Student: A tryptophan lies among the aromatic side chains of this site on a Bacteroidota peptidyl-prolyl cis-trans isomerase. What should an antibody Fv place around it?

The target is: MSGKIEAQKTAGAAFMAENISKPGVKELPGGIQYEVIKEGTGAMPLVSESVKAHYKGTLLDGKEFDNSFKRGQPFTAPLRALIKGWQVALPMMKEGSHWRLWIPSDLAYGDRGAGNDIPGGATLVFEVELLEVVK

The starting Fv is: VH: QVQLVQSGAEVKKPGASVKVSCKASGYTFTKYAIHWVRQAPGQGLEWMGYIDPSDGKTNYHQNFKDRVTMTRDTSISTAYMELSRLRSDDTAVYYCARSPIYLDYHHALDPWGQGTTVTVSS VL: DIVMSQSPSSLSASVGDRVTITCKSSQSIYDDGFDLYRLAWYQQKPGKSPKLLIYWADILESGVPDRFSGSGSGTDFTLTISSLQPEDFATYYCQQSESGITFGQGTKLEIK

Backbone model:
């Protein structure tokens, strides 16, 4: 178990070390990387606020674990209830933005992982469309 | 509207089995875990286990693992809990309840079904 | 199992009172990944299923009145009702989800 977690972390770190060199990829605190697909013009959420967003989440190998676009229904939740990586990244996004995020495991689901699709130690990729900052 | 609707009350004799159903609506069934919790008359809440509907994997509390079977049918968005070798102290209301698996993965239970009363008496 | 101990077992209070209910876990219920405590609070009225009030120790569930709040850290947690209303007559349960799920034994709140 710990060997598989270590392998995930090692693969994630190697990926992120190369990914930062790609055009348009920037870094946020905690080693999050992002790329702006569309920059919005609205307000930026505070961590104390809720957001309404569409998202697609995948592993580094492209395996999709969730996709609100396929459900046709946006996700709404308090930022404080979400993984740390979203709490760091979404306050940097303006309402109307569409970003791609690469989130290391310690700012995602850590060693525990999530469900059957996200192993412990996994680095995750999100596309996030911030639809609304909910006051 | 997210809703869990359970099967009706059951009266059973000691030694029998009971199977309670829980039909989900208003959300993607395979993206949330279904938990089973029971409450004996005048008592608190006792967690029995959960099932992940996407693959049918289960996690049972040790007190029930020899007698409980949790299953699901994804084609009708329905989870099932079967408890075998019933005893009089299995008399309780049995609830199903939902928790998120991804993104806001907190294992708090919302919503709950309306409950299914199971009475075990000779 | 992580044991969840609630206090008091019952109490009576008047409409408008501030009420606090405590819950203590036998061990840590902190989740490193979320940097939050895996604690929830439920309200259950007679003959009804439980209703989620608070999760992650202090986040109010959508649609729950803001007179309800949660707090705490380590192993000690509190549910507060800032101004008790007649509809708040119920039994309240805390719940941990760090290791399996266990509930506190309940606190019955009676309104004078």
């Amino acid at each position: 178990m710990s060997g598989k977690i270590e392998a995930q972390k090692t693969a994630g770190a190697a990926f992120m070390a190369e990914n930062i060199s790609k055009p348009g990829v920037k870094e946020l605190p905690g080693g999050i990387q992002y790329e702006v697909i569309k920059e919005g013009t609205g307000a930026m959420p505070l961590v104390s606020e809720s957001v309404k967003a569409h998202y697609k989440g995948t592993l580094l190998d492209g395996k999709e674990f969730d996709n609100s676009f396929k459900r046709g229904q946006p996700f709404t939740a308090p930022l404080r209830a979400l993984i740390k990586g979203w709490q760091v990244a979404l306050p940097m996004m303006k309402e109307g933005s569409h970003w791609r995020l690469w989130i290391p495991s310690d700012l995602a689901y850590g060693d525990r992982g999530a469900g059957n699709d996200i192993p412990g130690g996994a680095t995750l990729v999100f596309e996030v469309e911030l639809l609304e900052v909910v006051k | 509207q997210v809703q869990l609707v359970q099967s009706g009350a059951e009266v059973k004799k000691p030694g029998a089995s009971v199977k309670v159903s829980c039909k989900a609506s208003g959300y993607t069934f395979t993206k949330y875990a279904i938990h089973w919790v029971r409450q004996a008359p005048g008592q608190g809440l006792e967690w029995m286990g959960y099932i992940d509907p996407s693959d049918g994997k289960t996690n049972y509390h040790q007190n029930f693992k020899d007698r409980v079977t949790m299953t699901r049918d994804t084609s009708i968005s329905t989870a099932y809990m079967e408890l075998s070798r019933l005893r009089s102290d299995d008399t309780a209301v049995y609830y199903c309840a939902r928790s998120p698996i991804y993104l806001d993965y907190h294992h708090a239970l919302d919503p709950w079904g309306q409950g299914t009363t199971v009475t075990v008496s000779s | 199992d992580i044991v969840m101990s609630q206090s008091p077992s019952s109490l009576s209070a008047s409409v408008g009172d501030r009420v606090t209910i405590t819950c203590k876990s036998s061990q840590s219920i902190y989740d490193d990944g979320f940097d939050l405590y895996r604690l929830a609070w439920y309200q259950q009225k007679p003959g009804k299923s439980p209703k989620l009030l608070i999760y992650w120790a202090d986040i109010l569930e959508s649609g729950v009145p803001d007179r309800f709040s949660g707090s705490g850290s380590g192993t000690d947690f509190t549910l507060t009702i800032s101004s008790l209303q007649p509809e708040d007559f119920a039994t309240y349960y805390c719940q941990q989800s760090e290791s399996g799920i266990t509930f506190g034994q309940g606190t019955k709140l009676e309104i004078k």

Tutor: Every structure and binding outcome here comes from computational prediction, not measurement. H: and L: mark the binder's heavy and light chains, target residues have no prefix, and numbering runs sequentially along each chain. At the start, H:L103 in CDR-H3 rests against that tryptophan, W86, and against Y55 and F75.

Student: In the first trial, does L:D35E make a better or a worse binder?

Tutor: Neither; it is predicted to stay comparable. This CDR-L1 aspartate already lies against K84. Glutamate adds a salt bridge there without evident benefit, so the start remains our baseline, the best design so far.

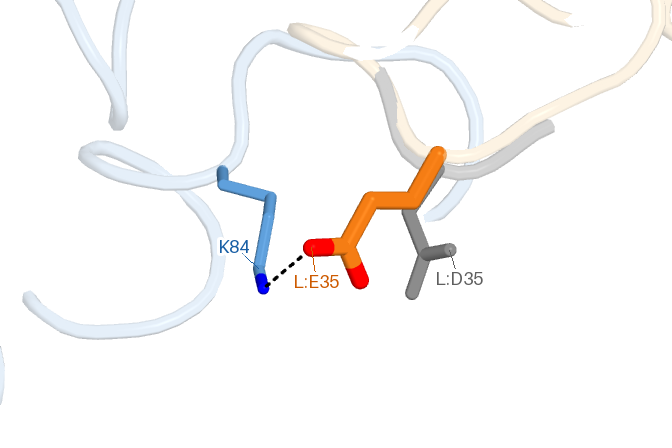
L:D35E beside K84, with the old side chain gray, the new one orange and the target blue. These views use one predicted model apiece and draw its polar contacts as dashes; some don't hold up in repeat predictions, and the text doesn't count them.

Student: Would you expect L:L36Q to loosen the binder's hold?

Tutor: No, the predicted hold tightens, and the swap joins the baseline. Leucine in CDR-L1 only grazes R80, whereas glutamine hydrogen-bonds to its backbone. The L:F34 backbone also gains a hydrogen bond to Q87. An amide probably suits this spot because it can pair with exposed backbone.

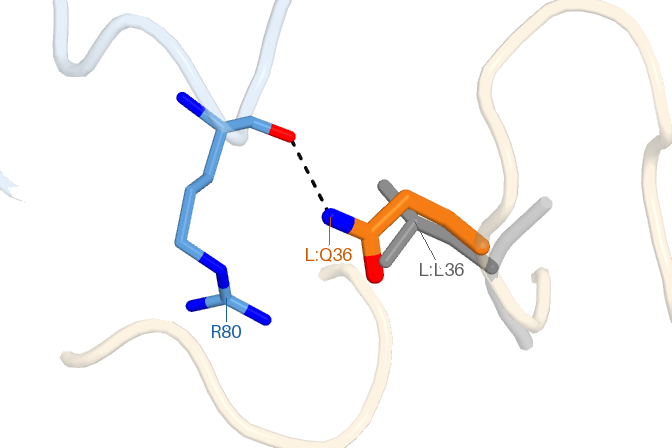
L:L36Q next to target R80.

Student: Is H:D104E likely to strengthen binding?

Tutor: No, it is predicted to be neutral, so aspartate stays. This CDR-H3 residue trades packing against F75 for glancing contact with A77, A81 and L82. New contacts elsewhere, including a hydrogen bond from H:Y105 to the G115 backbone, bring no net gain.

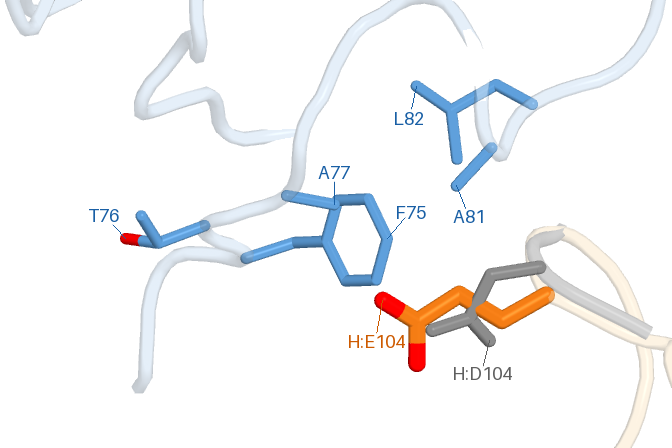
H:D104E among target F75, A77, A81 and L82.

Student: With H:K57Y + L:Q36W + L:I59H, would the complex be more or less stable?

Tutor: Far less stable, by prediction, so all are dropped. In the baseline, H:K57 brushes N116, L:Q36 bonds to the R80 backbone, and L:I59 lies against R80 and A81. The variant cannot be placed reliably on the target. Losing the glutamine's bond may contribute, but no swap can be singled out.

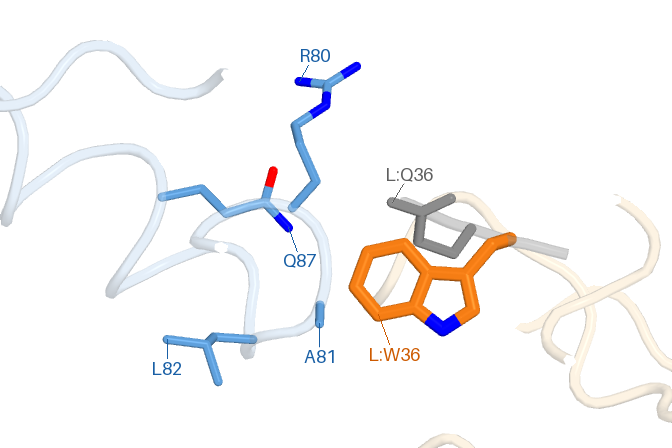
L:Q36W with target R80, A81, L82 and Q87.

Student: How would you assess L:G33R, better or worse?

Tutor: Comparable in the prediction, and the baseline stands. Glycine in CDR-L1 makes a backbone-to-backbone hydrogen bond with K84. Arginine instead meets Y109 and R112 and bonds to the G113 backbone. Its positive charge near R112 may cancel those gains, though contacts shift elsewhere too.

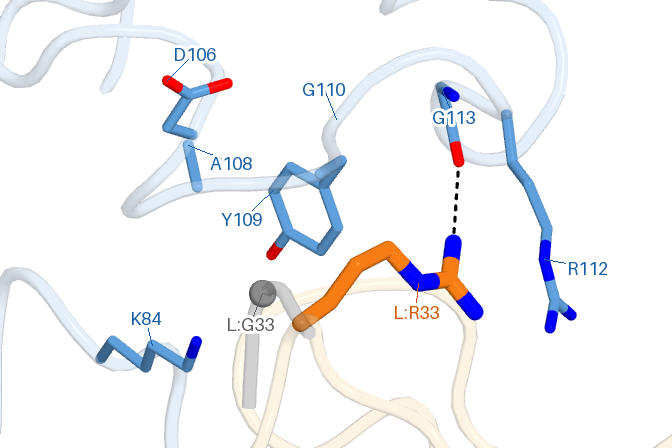
L:G33R near target K84, Y109, R112 and G113.

Student: Would L:D35Y + L:D58E + L:E98K loosen the hold?

Tutor: Yes, the predicted hold loosens greatly, and none is kept. The original residues touch K84 and form salt bridges with R80 and R112, respectively. No trustworthy arrangement emerges afterward. Lysine facing R112 could turn attraction into repulsion, but this trial doesn't isolate it.

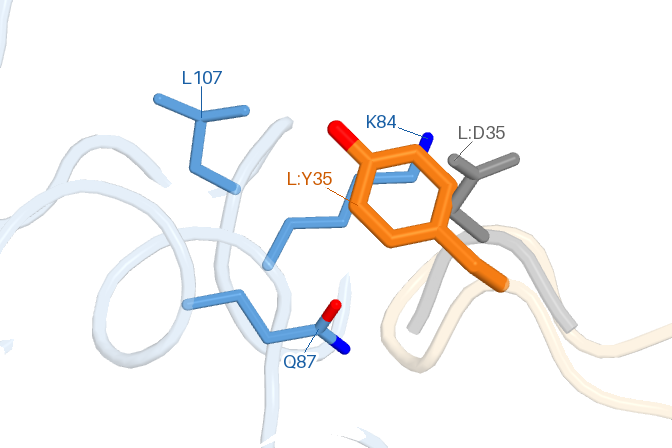
L:D35Y with target K84, Q87 and L107.

Student: Is H:D52I + H:Y105E + L:G33L likely to strengthen binding?

Tutor: Yes, stronger binding is predicted, and this becomes the baseline. H:I52 gives up a hydrogen bond to N116 and only skims G115 and N116. H:E105 exchanges packing on Y109 and A114 for a salt bridge with R112. L:L33 settles against Y109 and G110 in place of glycine's bond to K84. Meanwhile H:L103 gains packing and a backbone bond with I83, though L:F34 loses Q87 and Y109. Complementary charge and nonpolar packing plausibly help, but the credit belongs to the set.

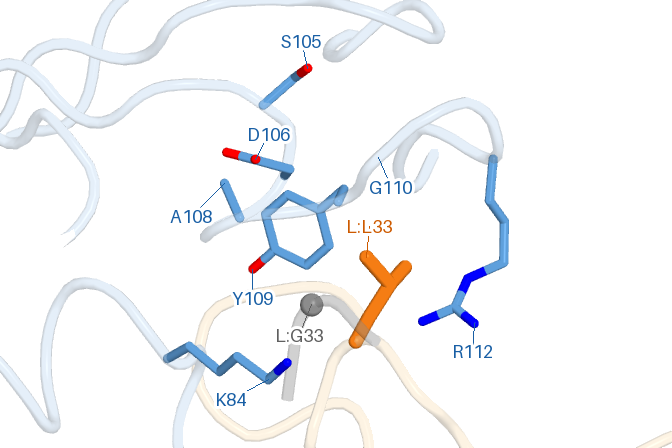
L:G33L near target K84, Y109, G110 and R112.

Student: If H:Y102W + H:D104Q + L:L33Y went in, would the complex be more or less stable?

Tutor: Much less stable as modelled, so the baseline stands. Tryptophan keeps the tyrosine's neighbours but loses hydrogen bonds to D117 and Y109. H:Q104 shifts from F75 to A77 while retaining L82, and L:Y33 adds contact with D106 and a bond to the D111 backbone. The lost bonds may matter, as may the extra bulk.

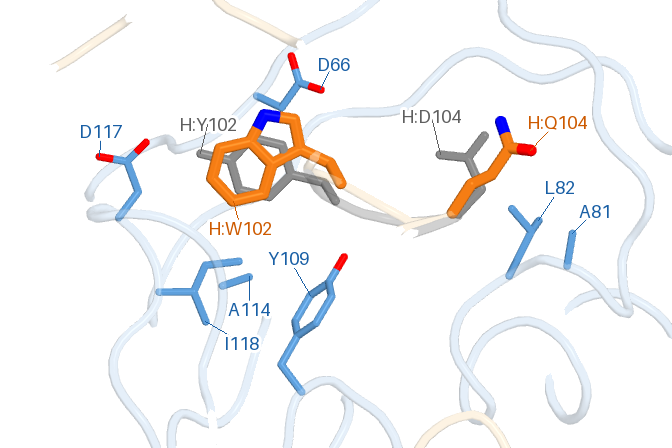
H:Y102W + H:D104Q amid target D66, L82, Y109 and D117.

Student: Does H:A33Y give a better or a worse binder?

Tutor: A better one, by prediction, and it is carried forward. Alanine in CDR-H1 has no lasting target contact, and tyrosine merely brushes G115. However, H:I52 now rests on G115 and H:D104 on A81, so the ring may help indirectly by bracing neighbouring loops.

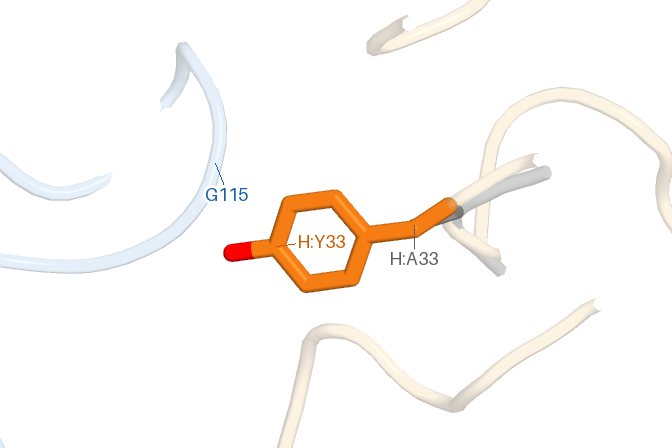
H:A33Y beside target G115.

Student: Would you expect L:I59W to loosen the hold?

Tutor: Yes, the computed loss is large, so isoleucine stays. In CDR-L2 it covers R80 and A81, whereas tryptophan lies against P78 and R80. Both H:D104 and L:Y55 lose A81, and the salt bridge from L:D58 to R80 disappears. The large ring probably pushes this patch apart.

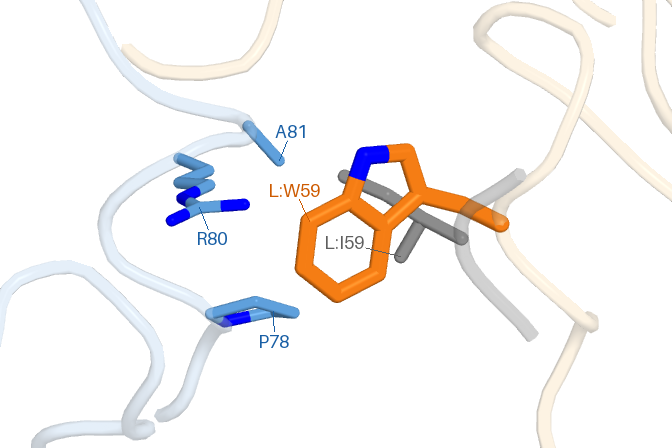
L:I59W with target P78, R80 and A81.

Student: Is H:D104T likely to strengthen binding?

Tutor: Yes, that is the prediction, and threonine enters the baseline. Aspartate rests against A81 and L82; threonine keeps L82 and hydrogen-bonds to the A81 backbone. A compact, neutral hydroxyl side chain seems to suit this largely nonpolar spot better than either acid.

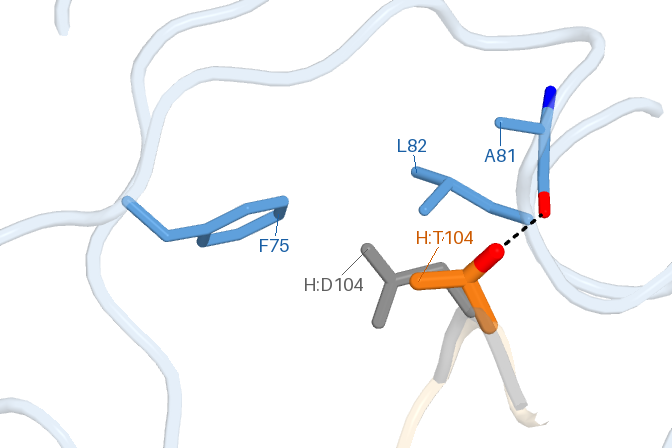
H:D104T among target F75, A81 and L82.

Student: With H:S54I, is the complex more or less stable?

Tutor: About equally stable as modelled, so serine stays. Its hydrogen bond from CDR-H2 to N116 gives way to faint contact with G115, while H:Y102 gains packing against D117. That bond appears dispensable, or its loss is offset.

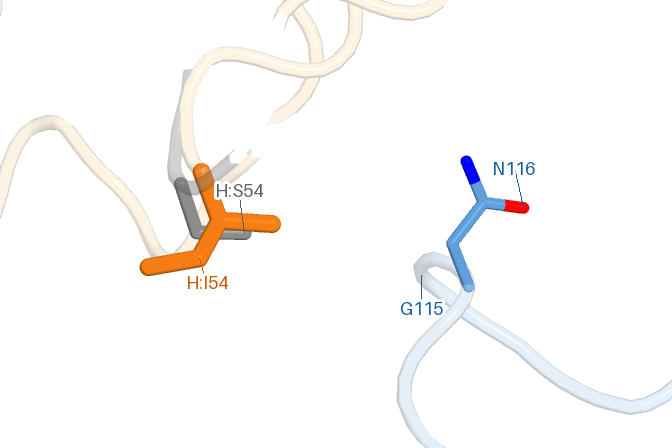
H:S54I near target G115 and N116.

Student: Does H:Y102W alone make the binder better or worse?

Tutor: Worse, in the prediction, so tyrosine is retained. Both rings contact F65, D66 and I118. Tryptophan adds packing against A114 and D117 but loses the hydrogen bond to D117, suggesting that tyrosine's hydroxyl is worth more than extra surface.

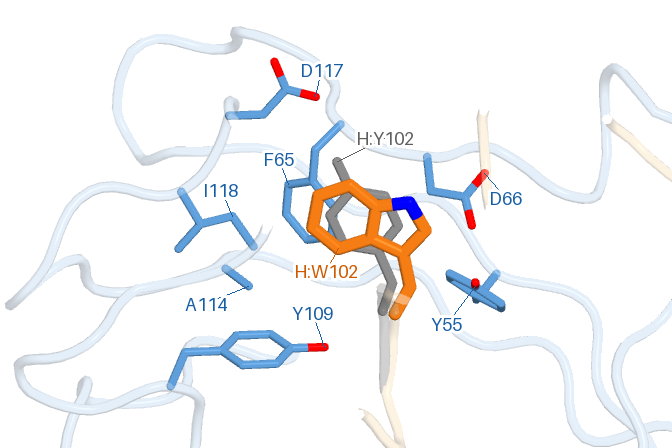
H:Y102W amid target F65, D66, A114, D117 and I118.

Student: Would H:T28H loosen the hold?

Tutor: No, the predicted hold is unchanged, and the swap is left out. Histidine in CDR-H1 leans on R71, which threonine hardly reaches, but that contact seems to add little.

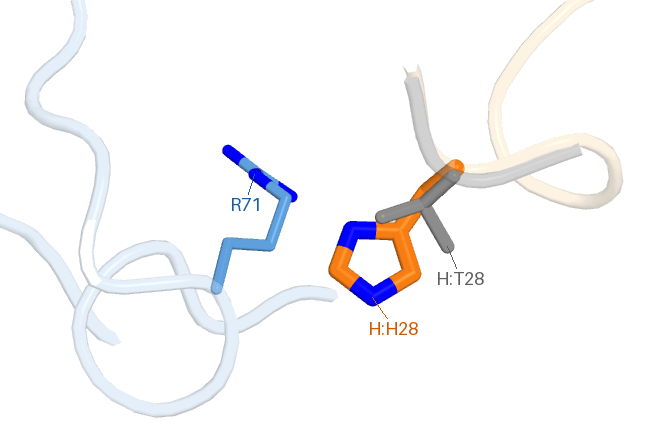
H:T28H beside target R71.

Student: Which design is best overall?

Tutor: The one carrying H:A33Y + H:D52I + H:D104T + H:Y105E + L:G33L + L:L36Q. It is predicted to bind far better than the start, with a confidently modelled interface.

Its sequence is: VH: QVQLVQSGAEVKKPGASVKVSCKASGYTFTKYYIHWVRQAPGQGLEWMGYIIPSDGKTNYHQNFKDRVTMTRDTSISTAYMELSRLRSDDTAVYYCARSPIYLTEHHALDPWGQGTTVTVSS VL: DIVMSQSPSSLSASVGDRVTITCKSSQSIYDDLFDQYRLAWYQQKPGKSPKLLIYWADILESGVPDRFSGSGSGTDFTLTISSLQPEDFATYYCQQSESGITFGQGTKLEIK

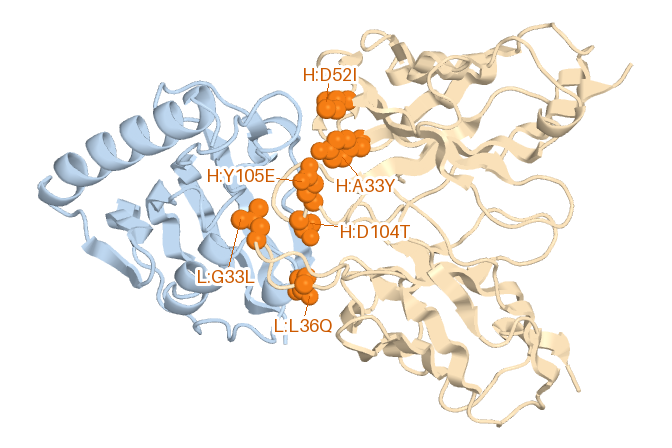
The whole final complex, with the target pale blue, the binder pale orange and side chains that differ from the start as orange spheres.

Student: So what does this target want from a binder?

Tutor: The predictions favor a CDR-H3 with leucine at H:103 among Y55, F75, I83, W86 and F126, tyrosine at H:102 bonding to D117, and threonine at H:104 bonding to the A81 backbone. Tyrosine at H:33 may support that arrangement.

On the light chain, they favor glutamine at L:36 for the R80 backbone and a modest nonpolar side chain at L:59. Nonpolar L:L33 and L:F34 cover Y109 and the L82–I83 stretch, while acids at L:31, L:35 and L:58 meet R112, K84 and R80. The salt bridges from H:E105 and L:E98 do not persist in the final model, so their value is uncertain.

The predictions argue against tryptophan at H:102 or L:59 and, more tentatively, against added positive charge near R112.